# Building a minibinder against a Kitasatospora DUF11 protein, step by step

The target is a DUF11 domain-containing protein from Kitasatospora, possibly just one domain of it.

Target sequence: MTRAPHPRRQPALWAVAAACAVGATPALAATPSNSHYSVVSVTAPPTSPGGTTTVNVLVVNNGPDTSASPHSVRITLPGGATTPGATFPSTCTTSAQGTVVTCTFPPGLRALRTATVLLPVRIATTAAPHSQLTGGWVHLSSADDAISPLRDVEFDIVTP

Starting minibinder: MEEKYKKIIKELAEKAKDVEDLALMVRTLEKDFEEWVANGGDKRYEKKFMRLLKLIIDIVKAMQ

The two are predicted to dock like this:
Amino acid sequence: MTRAPHPRRQPALWAVAAACAVGATPALAATPSNSHYSVVSVTAPPTSPGGTTTVNVLVVNNGPDTSASPHSVRITLPGGATTPGATFPSTCTTSAQGTVVTCTFPPGLRALRTATVLLPVRIATTAAPHSQLTGGWVHLSSADDAISPLRDVEFDIVTP
Amino acid sequence: MEEKYKKIIKELAEKAKDVEDLALMVRTLEKDFEEWVANGGDKRYEKKFMRLLKLIIDIVKAMQ
Repeated sequence: MTRAPHPRRQPALWAVAAACAVGATPALAATPSNSHYSVVSVTAPPTSPGGTTTVNVLVVNNGPDTSASPHSVRITLPGGATTPGATFPSTCTTSAQGTVVTCTFPPGLRALRTATVLLPVRIATTAAPHSQLTGGWVHLSSADDAISPLRDVEFDIVTP
Repeated sequence: MEEKYKKIIKELAEKAKDVEDLALMVRTLEKDFEEWVANGGDKRYEKKFMRLLKLIIDIVKAMQ
């Protein structure tokens, strides 16, 4: 006997009532670890106006604990640089103008292990050569209580 | 002067050589130092170098 009412519409009687308790599930936010994420580096090979490069953001869990909460990396590109997407990890979100990218790392990164964001970037043809694009910014955030002195880092992209 | 920091970086590299990710961080530190020197001690490069230096020193201390 085939039950055609595979619950295509959600069984609101049970799940929705449980959803009211969803606001009381602070598991990741309430399960702190003594883990500290810091930006190790933000690098991009120098790239001429009109060219492309890859911004590499390297972060580390300083430890001593394995991270218990997700960590977010928000990257603001310097003026004159945009990303078409195609990020690593592929789960990063990109602003409509391609100037801000947010990547979330899952919990579980062990102490002294690193994680990387690879962000394809196009340099405006109108960018000044023999210069650098300024205003790049990386911001780390997490529900973990630890505050790292390197959670906000500026960067530039060199235009030869 | 810059001889002091070259010595510190060398010592950190020795302590980091058996920890792959830490060794990567020390190589990054050396590049940041070279940029600072190449740019005449500019404060933006100094800040970048000193922040990473402090991070690596704190990590090495925690490993003891």

Every structure and every binding outcome below was computed, and nothing was measured in a lab.

Step 1. Binding after Tyr45Gln was predicted to be weaker than in the parent, meaning the best design so far, here the starting one. The parent stayed as it was. Tyr45 sits on the binder's third helix and had no steady contact with the target. In the variant, the model could not place Gln45 reliably either. The substitution swapped an aromatic ring for a smaller polar chain, but the contacts do not explain why that should have cost anything.

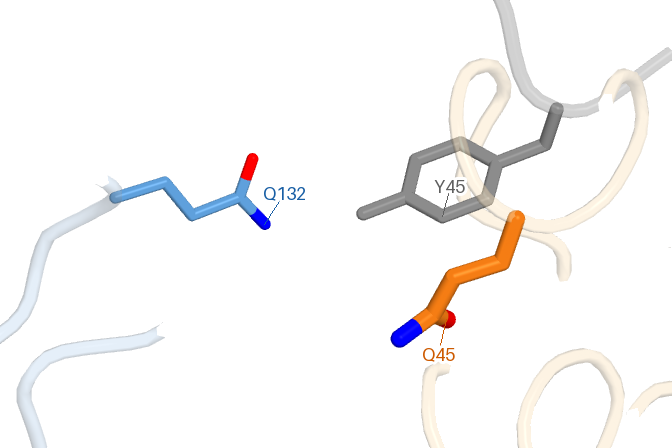
Close-up of Tyr45Gln beside target Gln132, with the old side chain in gray, the new one in orange and the target's residues in blue. Dashes in these pictures mark polar contacts in a single prediction; the description keeps to bonds found in a majority of the models.

Step 2. In the presence of Leu55Val, binding to the target appeared diminished in the predictions, so the parent was kept. Leu55, also on helix 3, had rested against target residues Ser38 and Leu150. Val55 had no dependable placement there. Valine is just as greasy but shorter, so it may have filled the space beside Leu150 less well.

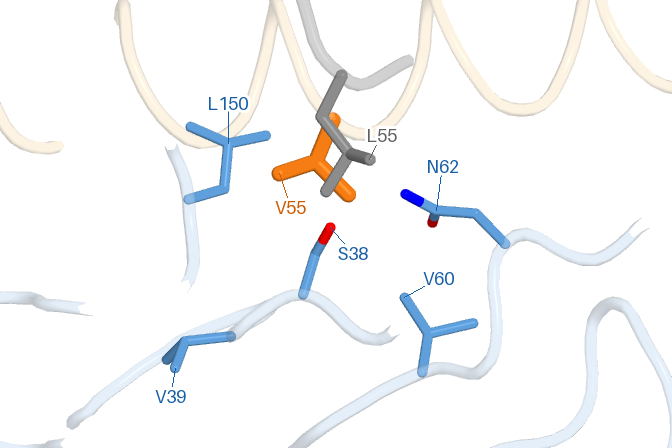
Close-up of Leu55Val, with target residues Ser38, Val39, Val60, Asn62 and Leu150.

Step 3. Leu55Phe with Ile59Val: predicted binding deteriorated versus the parent, which was not replaced. Leu55 had touched the target's Ser38 and Leu150, while Ile59, further along the same helix, had covered its Leu112. Neither new side chain could be positioned with confidence. One residue grew and the other shrank, which may have upset the packing, but the pair was tested together and the blame cannot be divided.

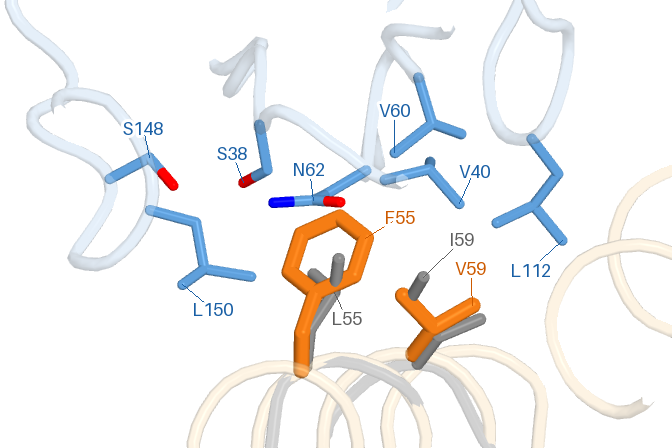
Close-up of Leu55Phe and Ile59Val laid onto the parent's pose, near target residues Ser38, Val40, Leu112 and Leu150.

Step 4. The short version for Leu55Gln: likely worse binding, by prediction, and the parent carried on. The same leucine that had lain against target Ser38 and Leu150 became a polar glutamine of similar length, and its position in the model was uncertain. A polar group probably suits the nonpolar side chain of Leu150 poorly.

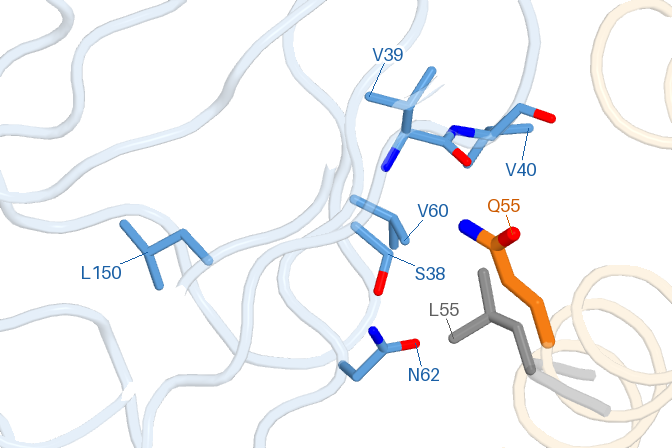
Close-up of Leu55Gln, with target residues Ser38, Val40, Val60 and Leu150.

Step 5. Binding after Asp21Ser was predicted to be about the same, and the parent was retained. Asp21, on helix 2, had packed against the target's Arg113 and Thr114 and hydrogen-bonded to Thr114, including its backbone. Ser21 instead contacted Leu112 and hydrogen-bonded to that residue's backbone, while the binder's Met63 lost its own contact with Leu112. Serine can still hydrogen-bond, which may have offset part of what the aspartate had supplied.

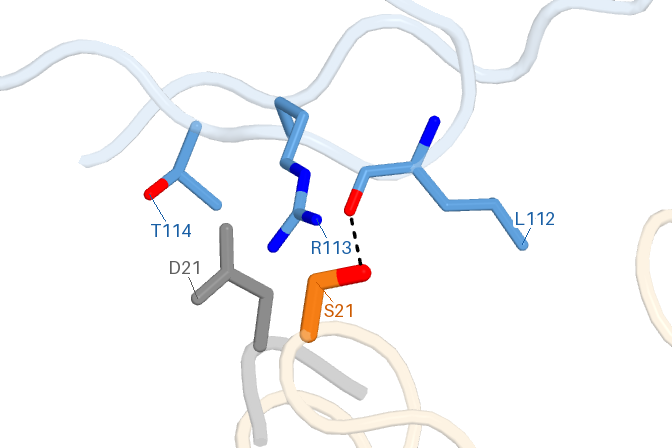
Close-up of Asp21Ser, with target residues Leu112, Arg113 and Thr114.

Step 6. In the presence of Asp21Asn and Leu52Met, binding to the target appeared diminished in the predictions, and the parent stayed. Asp21 had made the contacts with Arg113 and Thr114 described above, and Leu52, on helix 3, had packed against target Val40. Both replacements lacked a trustworthy pose. Asparagine removes the negative charge near Arg113, and methionine is a more flexible greasy chain. Either change could have contributed, and this test does not separate them.

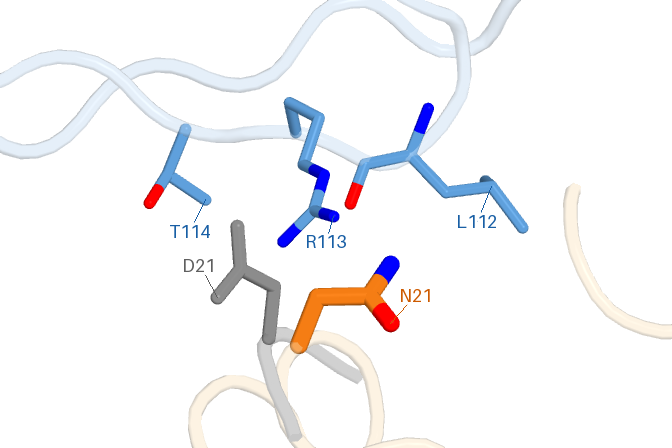
Close-up of Asp21Asn laid onto the parent's pose, with target residues Leu112, Arg113 and Thr114.

Step 7. Asp32His: predicted binding improved greatly over the parent, and this variant became the new one. Asp32, on helix 2, had made no steady contact with the target, and His32 only grazed Ser41 and Thr43. The larger change was a shift in the whole pose. Binder Arg44 now packed against target Gln132 and Leu55 reached Val40, while Thr28 lost its contact with Val40. Removing a negative charge may have helped the binder settle differently, but His32's own faint contacts hardly account for so large a gain.

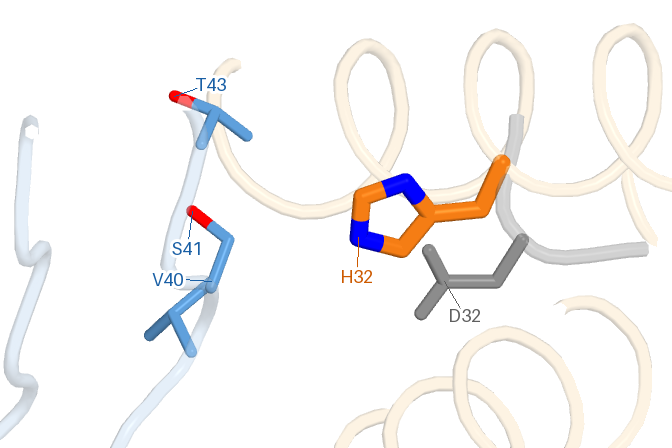
Close-up of Asp32His, with target residues Val40, Ser41 and Thr43.

Step 8. The short version for Arg44Glu: likely much worse binding, as modelled, so the parent was left unchanged. Arg44, on helix 3, had formed a salt bridge with target Asp156 and had both packed against and hydrogen-bonded to Gln132. Glu44 could not be placed with any confidence. The reversed charge would put two acids near each other, and their repulsion is a likely reason for the loss.

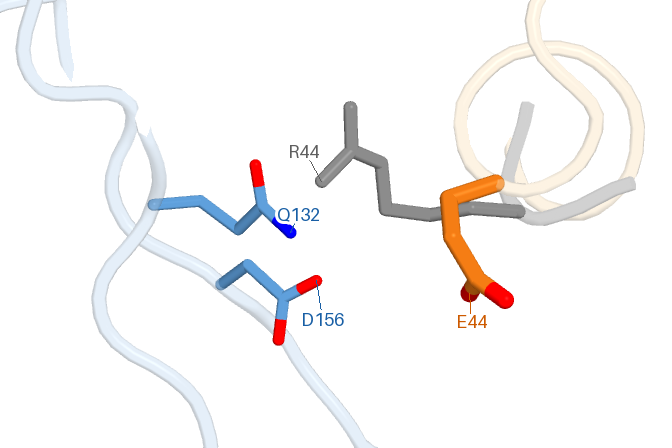
Close-up of Arg44Glu, with target residues Gln132 and Asp156.

Step 9. Binding after Asp21Leu and Leu52Phe was predicted to be far weaker, and the parent was kept. In this parent, Asp21 had a salt bridge with target Arg113 as well as its hydrogen bonds to Thr114, and Leu52 still lay on Val40. The model was unsure of both new side chains. Leucine can offer neither the charge nor the hydrogen bonds, though the bulkier Phe52 may have done harm too.

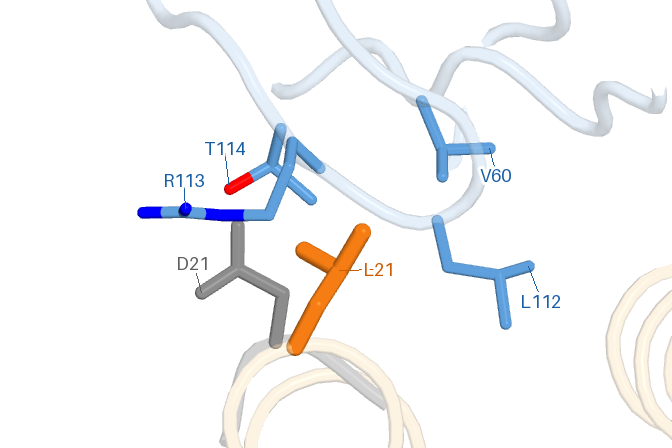
Close-up of Asp21Leu laid onto the parent's pose, with target residues Val60, Leu112, Arg113 and Thr114.

Step 10. In the presence of Met25Glu and Thr28Asn, binding to the target appeared severely diminished in the predictions, and the parent remained. Met25, on helix 2, had packed against Val40 and Val60 of the target, and Thr28, on the same helix, had lightly brushed Ser41. Neither Glu25 nor Asn28 gained a reliable position. A charged group facing two valines is a plausible problem, but the share owed to Asn28 is unknown.

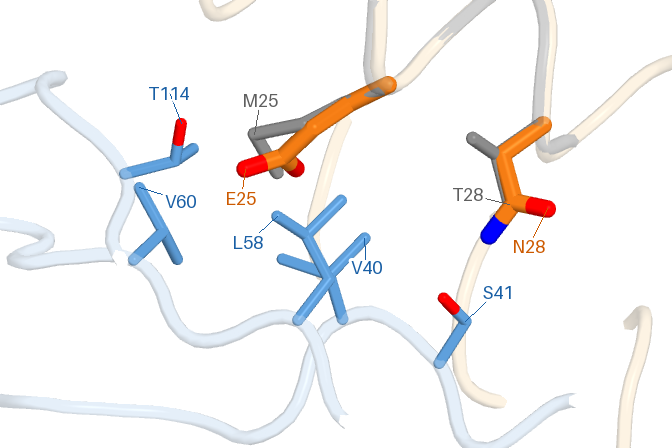
Close-up of Met25Glu and Thr28Asn laid onto the parent's pose, near target residues Val40, Ser41, Leu58 and Val60.

Step 11. Leu24Tyr with Met63Arg: predicted binding improved over the parent, and the double variant took its place. Tyr24, on helix 2, kept Leu24's contact with target Leu58, and Arg63, on helix 3, kept Met63's contact with Leu112. Met25 also gained a contact with Thr114. Tyrosine's ring and arginine's long chain can both cover a greasy neighbor, which fits the contacts that survived. Which of the two brought the gain remains open.

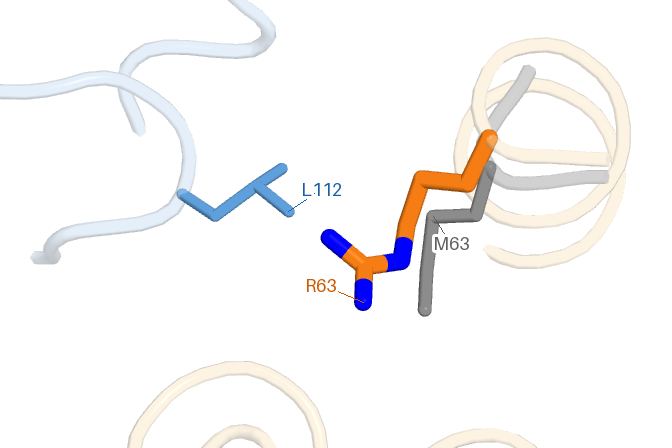
Close-up of Met63Arg beside target Leu112.

Step 12. The short version for Met25Arg and Leu52Phe: likely much worse binding, according to the predictions, with the parent unchanged. Met25 had been touching Val40, Val60 and Thr114 on the target, and Leu52 had been packed on Val40. Confidence in both replacements was lacking. Arginine brings a charge to a largely nonpolar spot and phenylalanine brings bulk, and the result may reflect either or both.

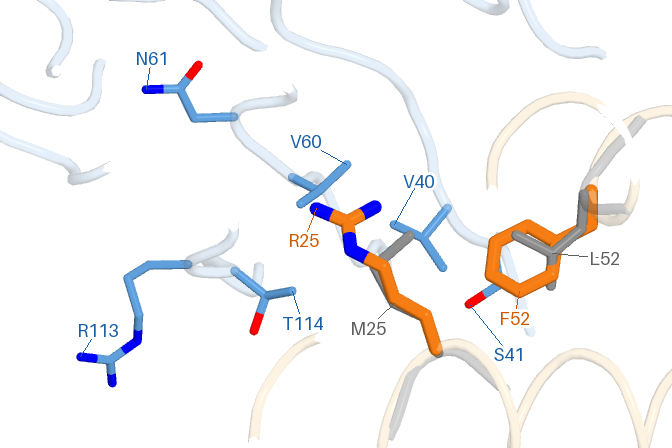
Close-up of Met25Arg and Leu52Phe laid onto the parent's pose, near target residues Val40, Val60, Arg113 and Thr114.

Step 13. Binding after Arg51Asn was predicted to be far weaker, so the parent was not replaced. Arg51, on helix 3, had packed against target Leu150, and Asn51 still did. What disappeared was a salt bridge between binder Lys47 and target Glu154. Losing a positive charge near that acid may have mattered, although Arg51 itself had made no salt bridge.

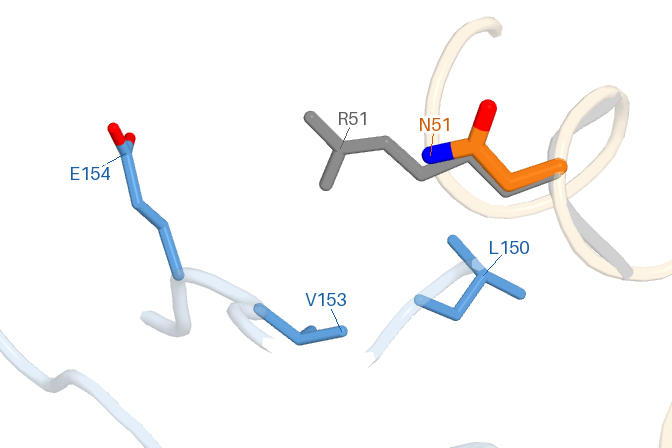
Close-up of Arg51Asn, with target residues Leu150, Val153 and Glu154.

Step 14. In the presence of Thr28Ile, binding to the target appeared enhanced in the predictions, and this variant became the parent. Thr28 had only skimmed Ser41, whereas Ile28 made light contacts with Val40, Ser41 and Leu58. Elsewhere, Ile59 lost its contact with target Asn62. A larger, greasier side chain suits the neighboring valine and leucine, a reasonable explanation even though the new contacts were slight.

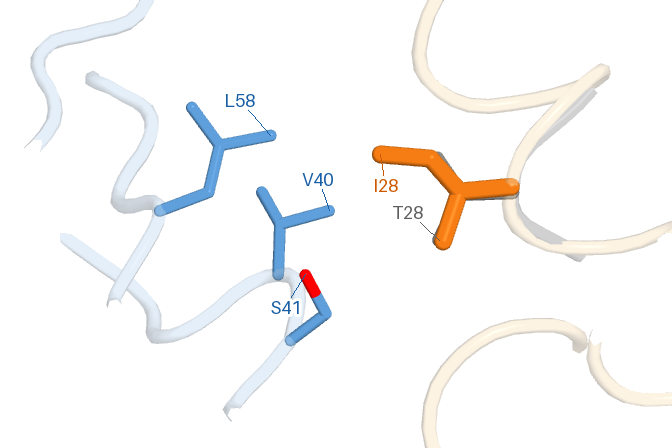
Close-up of Thr28Ile, with target residues Val40, Ser41 and Leu58.

Step 15. Arg51Leu: predicted binding deteriorated versus the parent, which was retained. In this parent, Arg51 had packed against target Val153, and Leu51 made no steady contact at all. As with asparagine at this position, the positive charge was gone. The shorter leucine may also have failed to reach as far.

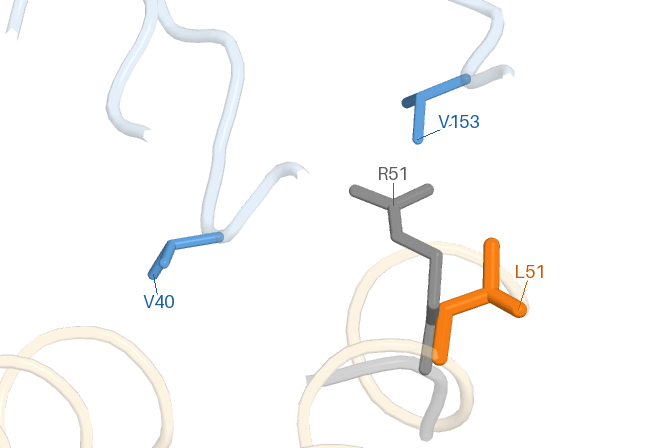
Close-up of Arg51Leu, with target residues Val40 and Val153.

Step 16. The short version for Asp21Glu and Met25His: likely much worse binding, again by prediction, and the parent held its place. Asp21 had carried the salt bridge with Arg113 and the hydrogen bonds to Thr114, and Met25 had packed against Val40, Val60 and Thr114. Neither new side chain settled into a credible pose. Glutamate keeps the charge but is longer, while histidine is more polar than methionine. The fault could lie with either.

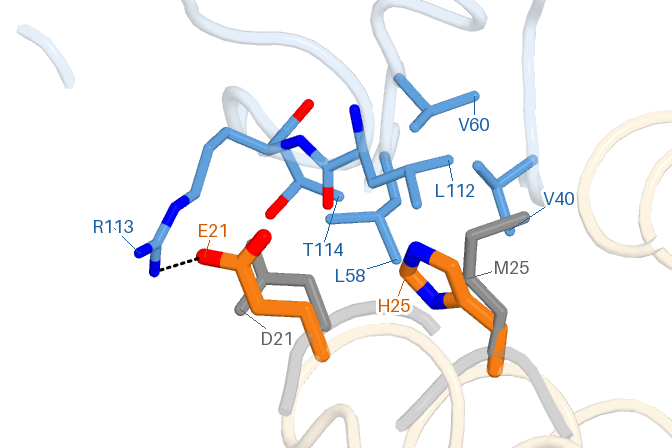
Close-up of Asp21Glu and Met25His, near target residues Val40, Val60, Arg113 and Thr114.

Step 17. Binding after Met25Trp and Leu52Ile was predicted to be far weaker, and the parent stood. Met25's contacts with Val40, Val60 and Thr114 and Leu52's contact with Val40 were both replaced by side chains the model could not place firmly. Both newcomers are largely nonpolar, so greasiness alone was evidently not enough. Tryptophan's bulk is one possible cause, isoleucine's different shape another.

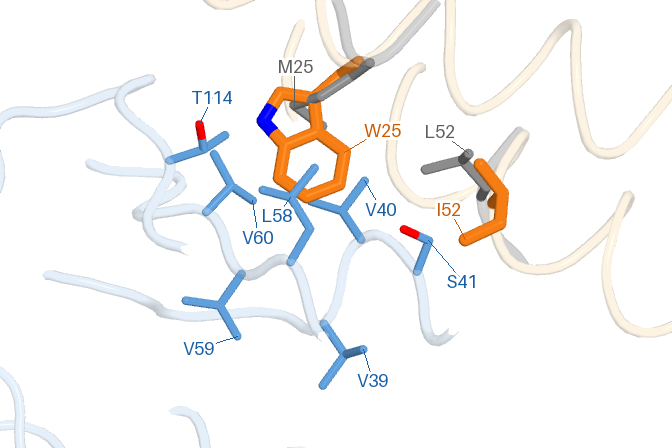
Close-up of Met25Trp and Leu52Ile laid onto the parent's pose, near target residues Val40, Leu58, Val60 and Thr114.

The best design overall was therefore the one from step 14, carrying Asp32His, Leu24Tyr, Met63Arg and Thr28Ile. Its binding was predicted to be far stronger than the starting design's.

Final minibinder: MEEKYKKIIKELAEKAKDVEDLAYMVRILEKHFEEWVANGGDKRYEKKFMRLLKLIIDIVKARQ

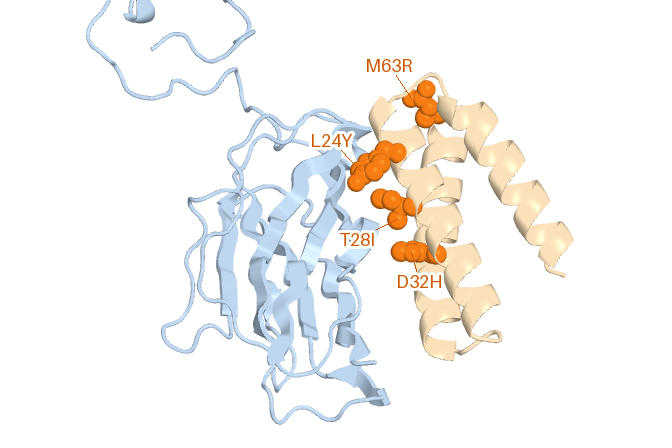
The whole final complex, with the target in pale blue, the binder in pale orange and the side chains that differ from the start as orange spheres.

What does this target want from a binder? The predictions favor a greasy center with charged residues around it. At the center, Met25, Leu52 and Leu55 cover target Val40, with Met25 also reaching Val60. Leucine was the best choice tried at 55, where shorter, polar and, in a pair, aromatic replacements all lost. Met25 and Leu52 are also best left alone, though they were changed only in pairs, so their separate importance is unproven. Nearby, a nonpolar residue at 28 and tyrosine at 24 suit the area around Leu58, with the evidence for tyrosine tied to Met63Arg.

Around that center, the predictions favor arginine at 44, facing Asp156 and Gln132, and an acid there should be avoided. Arginine is also preferred at 51, since both replacements lost. Aspartate at 21 pairs well with Arg113 and Thr114, but serine matched it in the original parent, so it looks useful rather than proven essential. Finally, histidine at 32 came with the largest gain despite touching little, a reminder that a substitution can matter through the pose as a whole.